How does a small helical protein grip a surface where nonpolar patches lie among acidic side chains? Burying the patches is favorable, but a carboxylate drawn out of water needs a polar partner in return. This is the problem posed by a site on the glycine cleavage system H protein from Chloroflexota. Every verdict on binding here comes from a prediction, and the structures too are computed rather than measured.

The target sequence: MTPDQLKYSSEHEWIFVDENGVGLVGISQHAADSLGDVVFVDLPVVGDSVDQFGKMGEIESVKAFSELFSPVGGEVLEVNSILADAPDLVNESPYEKGWMIKVKVNDTIEIENLMTLAEYEDFVLESESN

The starting minibinder, 71 residues long: DPPPTPEIREGVMDQLRAIKQIVVKFIVTAPKYRDELIELYEEMASAETVEEFKEAFERFRELRRKIRAEQ

Backbone model:
Amino acid sequence: MTPDQLKYSSEHEWIFVDENGVGLVGISQHAADSLGDVVFVDLPVVGDSVDQFGKMGEIESVKAFSELFSPVGGEVLEVNSILADAPDLVNESPYEKGWMIKVKVNDTIEIENLMTLAEYEDFVLESESN
Amino acid sequence: DPPPTPEIREGVMDQLRAIKQIVVKFIVTAPKYRDELIELYEEMASAETVEEFKEAFERFRELRRKIRAEQ
């Protein structure tokens, strides 16, 4: 899975939706770098629902605390339980081993509210300039 | 309430496995909370609905934040 295959939110979360409407969600390399060394990730309950751009959890690093917001609405099917013992995988492997939740996407039209990699990169550059 | 689907049940079991590891660590590092931790884990593990699981998990989340703040 490569970054150009993903869709991105303004909250720096990425999603990849497979052919079955299941979305894999994580945070971008930019978000991980901005946070610094991640020491704790608090993820939602499996079976719960999240809203598009709604809070889904929390992430804490040695220097910052941030909320996590889902890029789509849906039902949480799975959380990455490895992050309980190895939260630094978010820094090491944000697009692969550092994934956070799997969500059954309610309505794939919501993907149209998300950015491509190119749009996200422009969004990041604009944010850093201001 | 209907029982969780097999897919959700599998995800809950994986999540419970991770929660158990956290509980075991905190029993050692924060022993004054031992009974509350065990009670909350048992409530989560015995939950028959997602709502029951979520209610116990939210109390566990709050306790976990309290313990982390003391460490």

The binder's first helix runs from the target's Val46 and Leu77 toward Asp85. Its third helix covers target Val45 and Phe40 and faces the acids Asp42, Asp48 and Glu60. Each design makes swaps in the running best, initially this starting binder.

Ile8Val + Arg68Asp gives far lower predicted affinity, and no reliable complex emerges. In the first helix, Ile8 rests on target Val46, Gly47, Glu75 and Leu77, and valine offers one carbon less. In the third, Arg68 pairs with target Glu60, which aspartate would tend to repel. Either swap could be responsible.

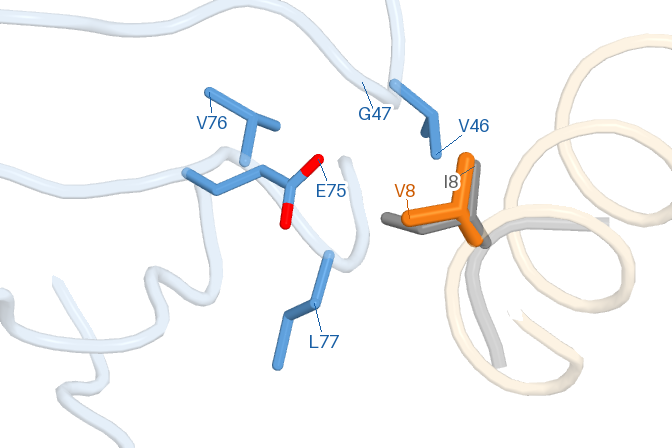
Ile8Val, with the old side chain gray, the new one orange, and target Val46, Gly47, Glu75 and Leu77 blue. Here and below, any dashes link polar atoms that lie close in one sampled model; only those that persist from model to model count as bonds in the text.

With Phe53Tyr + Arg61Lys, predicted affinity is lower. Both swaps sit in the third helix. Tyrosine keeps the contact with target Val45, while lysine keeps the salt bridge to Asp42 but loses arginine's hydrogen bond to the Leu43 backbone. Binder Phe57 gains a contact with target Pro44. These changes do not reveal which swap carries the cost.

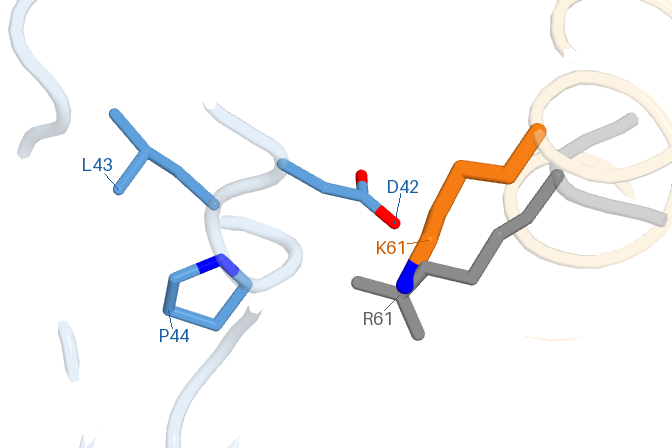
Arg61Lys beside target Asp42, Leu43 and Pro44.

Lys25Arg + Ser46Ala leaves predicted affinity about the same. In the first helix, arginine preserves the salt bridge to target Asp85 and adds a hydrogen bond to the Ala84 backbone. Binder position 46, in the second helix, makes no lasting target contact either way. The starting binder remains the running best.

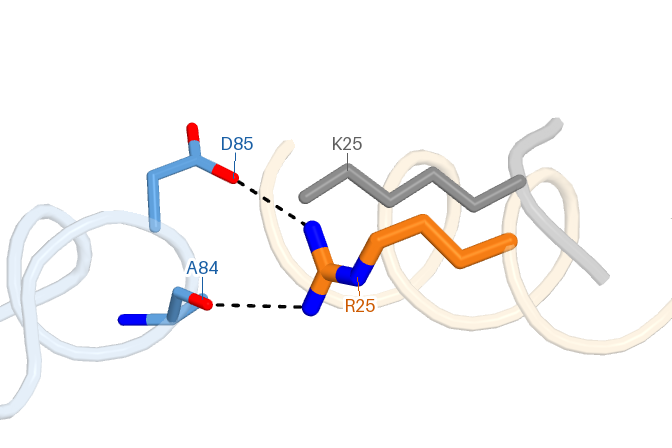
Lys25Arg near target Ala84 and Asp85.

For Phe53Tyr + Lys54Gln, predicted affinity is much lower, and the binder's placement becomes uncertain. Neutral glutamine cannot replace the salt bridge from Lys54 to target Asp48, and tyrosine adds a hydroxyl to a ring lying against nonpolar Val45. Both may contribute.

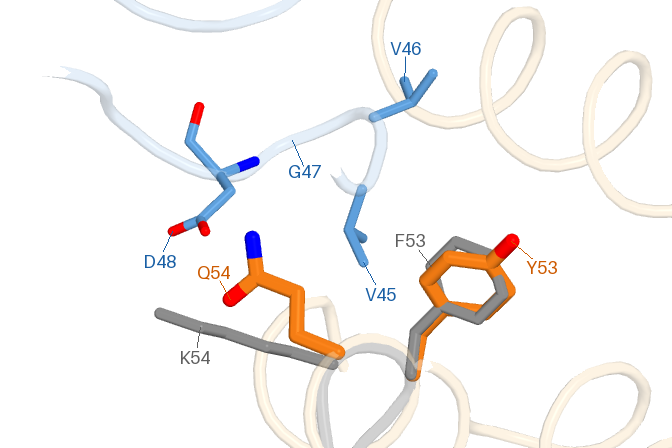
Phe53Tyr + Lys54Gln overlaid on the earlier pose, with target Val45 through Asp48.

Ile8Met + Arg61Lys also yields far lower predicted affinity, without a dependable binding geometry. Flexible methionine may fit the patch around target Val46 and Leu77 less well than branched isoleucine, although the accompanying swap opposite Asp42 prevents a clean attribution.

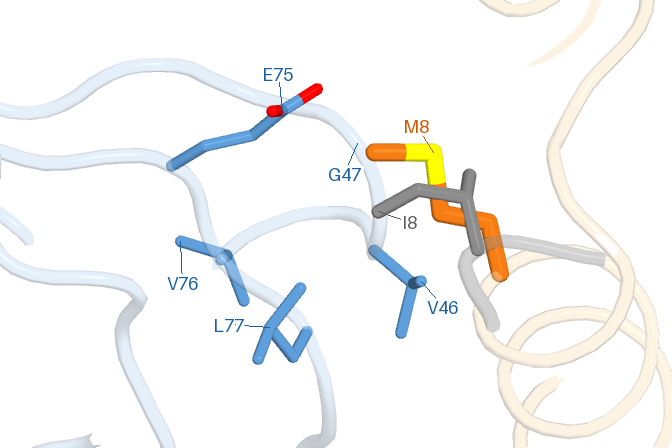
Ile8Met among target Val46, Gly47, Glu75 and Leu77.

After Arg61Asn + Arg65Met, predicted affinity is sharply lower and the complex is unresolved. Arg61 forms a salt bridge with target Asp42, which Arg65, one helical turn along, only grazes. Removing two positive charges probably leaves this acidic region poorly matched.

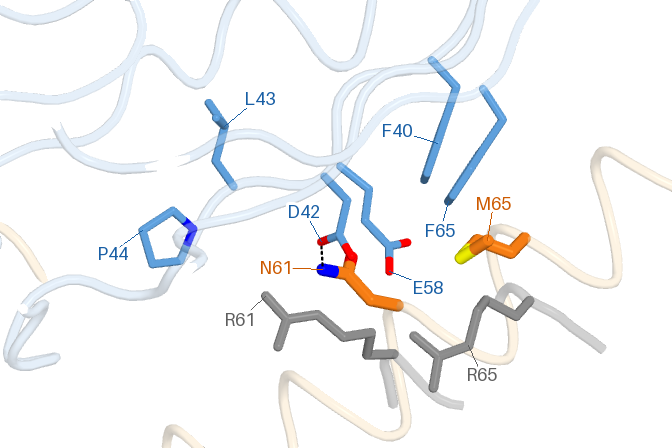
Arg61Asn + Arg65Met facing target Phe40, Asp42, Leu43 and Glu58.

Val12Ala + Gln21Arg gives higher predicted affinity and becomes the running best. Both swaps lie in the first helix, where the smaller alanine still touches target Val46. Whereas glutamine hardly reaches target Asp85, arginine lies against it, forms a salt bridge and donates a hydrogen bond to the Ser81 backbone. These additions plausibly explain the gain, but alanine may share the credit.

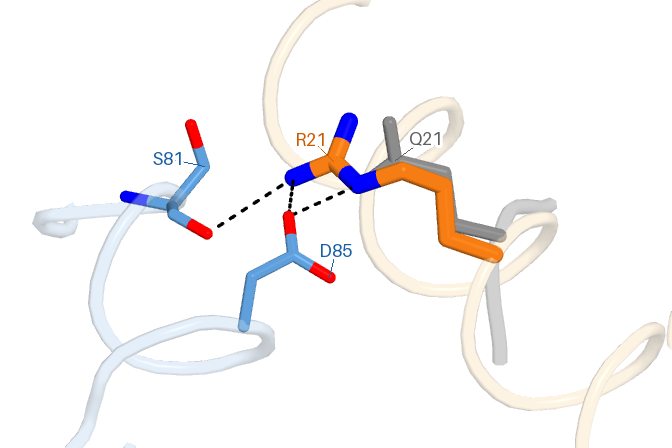
Gln21Arg alongside target Ser81 and Asp85.

Adding Ala18Pro + Arg68Asp makes predicted affinity far lower, with no convincing docked arrangement. Ala18 sits against target Ser81, and proline, lacking a backbone amide hydrogen, may distort the first helix there. Aspartate again reverses the charge facing target Glu60.

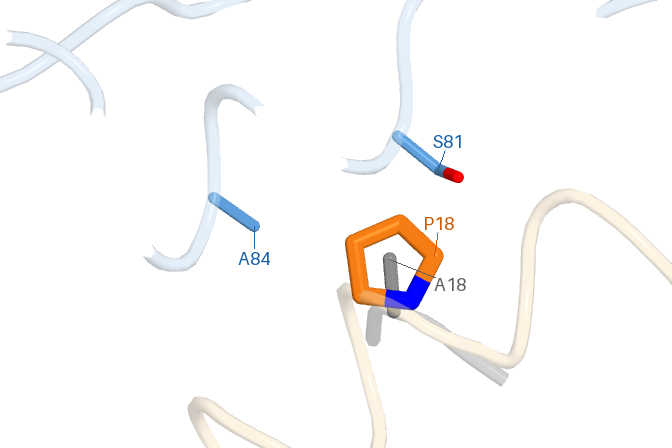
Ala18Pro overlaid on the earlier pose, near target Ser81 and Ala84.

Asp14Ser + Gln15Arg comes out much lower in predicted affinity, and its contacts cannot be assigned reliably. In the first helix, Asp14 only brushes target Ser81, but Gln15 hydrogen bonds to the backbone of Pro44 and Val46. Its amide can both donate and accept hydrogen bonds, so the bulkier arginine, which only donates, may be a poor substitute.

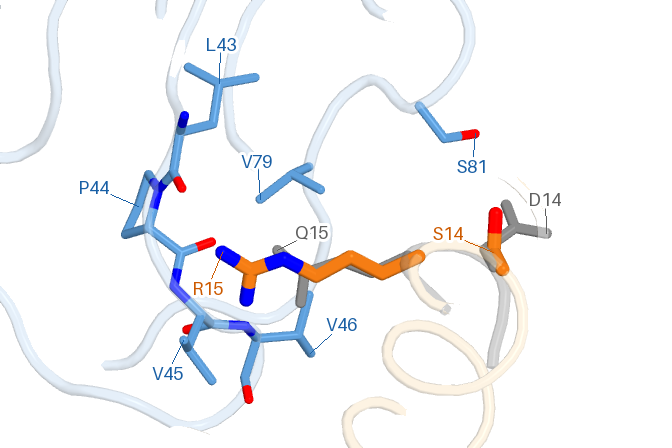
Asp14Ser + Gln15Arg superimposed on the earlier pose, with target Pro44, Val46, Val79 and Ser81.

With Gln15Ile + Arg68Glu, predicted affinity is far lower and no clear binding mode appears. Isoleucine's side chain cannot hydrogen bond to the target loop, and glutamate puts an acid opposite target Glu60. The design probably weakens two separate attachment points.

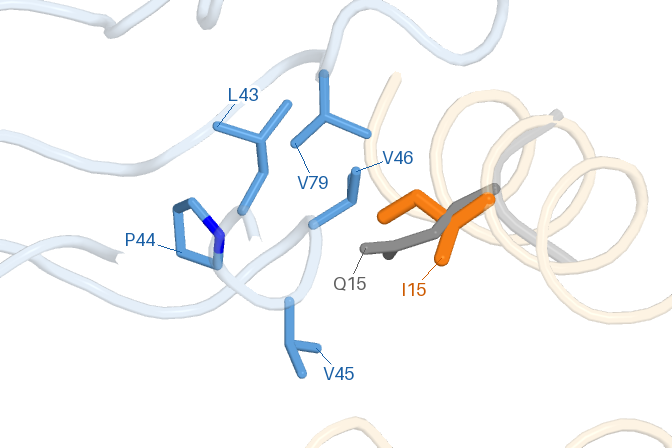
Gln15Ile overlaid on the earlier pose, beside target Pro44, Val45, Val46 and Val79.

Arg64Asn + Arg68His has much lower predicted affinity. Near the end of the third helix, asparagine retains the contact with target Phe40, and histidine touches that ring too, but the salt bridge from position 68 to Glu60 disappears. Binder Arg65 now meets both Phe40 and Glu60, apparently without making up for two lost arginines.

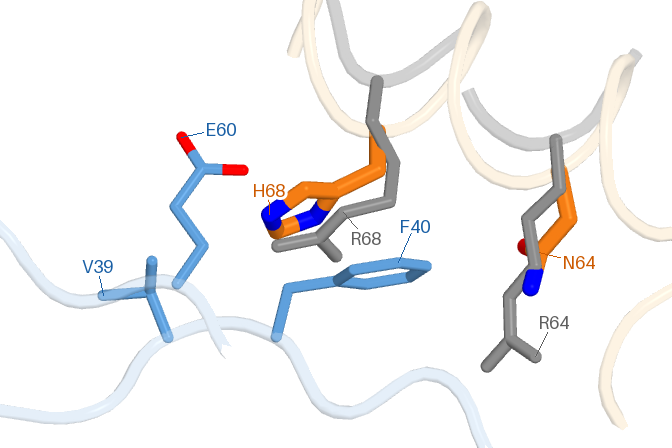
Arg64Asn + Arg68His near target Val39, Phe40 and Glu60, with the old binder overlaid on the new pose.

For Ala12Ser + Asp14Ser, predicted affinity is far lower, with no trustworthy model of the complex. Serine at position 12 brings a hydroxyl to a nonpolar contact with target Val46, which may be unfavorable. Asp14 scarcely meets target Ser81, however, and these modest contacts do not explain so large a drop.

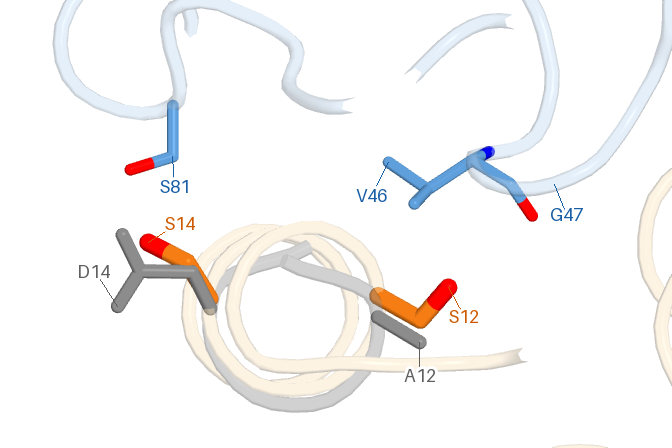
Ala12Ser + Asp14Ser superimposed on the earlier pose, with target Val46, Gly47 and Ser81.

Ala18Ser + Arg61Thr sends predicted affinity much lower and leaves the binder's position in doubt. Serine adds polarity against target Ser81. Threonine is short and neutral, so it cannot keep the salt bridge to target Asp42 and probably falls short of the Leu43 backbone.

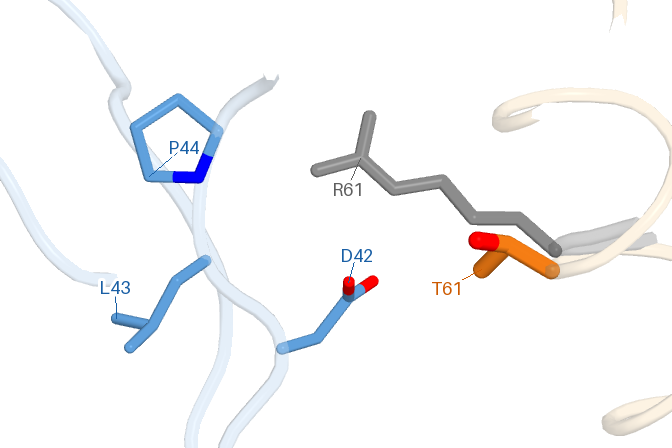
Arg61Thr overlaid on the earlier pose, facing target Asp42, Leu43 and Pro44.

With Asp14Phe + Arg68His, predicted affinity is again far lower, and the interface is poorly defined. Phenylalanine places a large ring at the polar margin near target Ser81, while histidine, shorter than arginine and mostly neutral, is likely a weaker partner for Glu60.

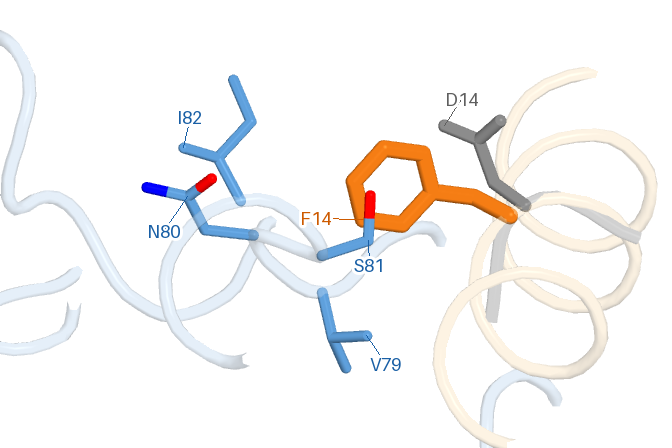
Asp14Phe beside target Val79, Asn80, Ser81 and Ile82.

Lys25Arg + Arg61Lys brings higher predicted affinity, and both swaps join the running best. Position 25 exchanges its salt bridge with target Asp85 for a hydrogen bond to the Ala84 backbone. Lys61 still touches target Asp42, but loses the Leu43 hydrogen bond and pairs with Glu58, while binder Arg65 takes up Asp42. Binder Phe26 and Val50 gain contacts with target Phe40 and Asp48, respectively. Both swaps appear earlier in designs that bring no gain, so their value seems to depend on the surrounding sequence.

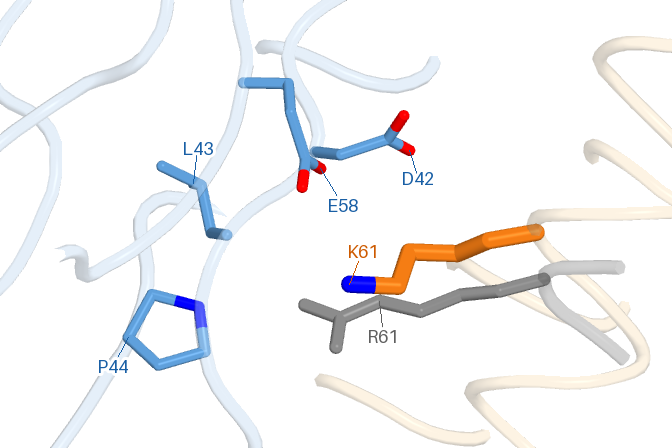
Arg61Lys with target Asp42, Leu43, Pro44 and Glu58.

Val23Ile + Phe57Met results in far lower predicted affinity, without a credible bound structure. Val23, in the first helix, has no persistent target contact, whereas Phe57, in the third, lies against target Val45. Methionine may lack the ring's firm packing surface, though isoleucine could also disturb the binder's own fold.

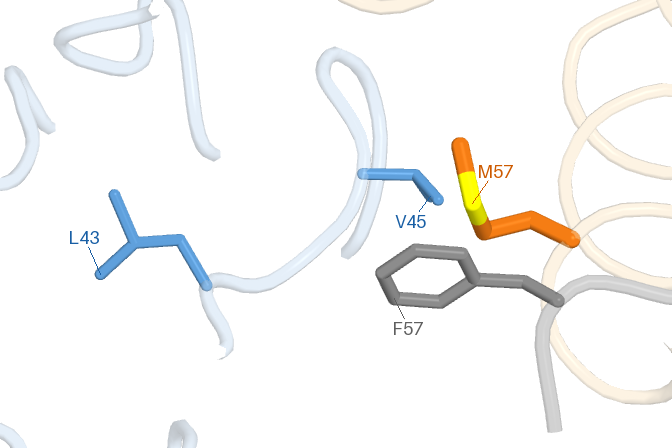
Phe57Met next to target Leu43 and Val45.

The overall best design carries Val12Ala + Gln21Arg + Lys25Arg + Arg61Lys. Its predicted affinity is far higher than the starting binder's, and its interface is modelled with confidence.

Its sequence: DPPPTPEIREGAMDQLRAIKRIVVRFIVTAPKYRDELIELYEEMASAETVEEFKEAFERFKELRRKIRAEQ

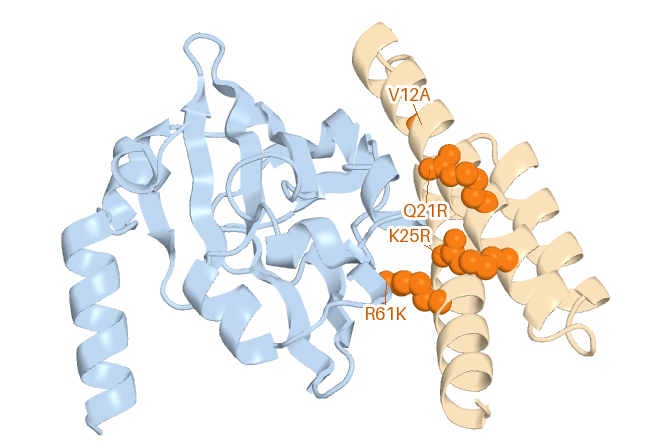
The whole final complex, with the target pale blue, the binder pale orange, and side chains that differ from the start as orange spheres.

For this target, the predictions favor a nonpolar core flanked by long, positively charged side chains, although paired swaps make each position's role an inference. In the core, binder Ile8 and Ala12 cover target Val46, the rings of Phe53 and Phe57 meet target Val45, and the Gln15 amide bonds to the loop's backbone. Along the first helix, small Ala18 fits against target Ser81, Arg21 reaches Asp85, and Ile22 and Arg25 engage Ala84. Along the third, Lys54 pairs with target Asp48, while Lys61, Arg64, Arg65 and Arg68 share the acids Asp42, Glu58 and Glu60.

The predictions disfavor designs that neutralize or reverse those third-helix charges, replace Ile8, Gln15 or either of those two phenylalanines, or put serine at position 12 or serine or proline at position 18.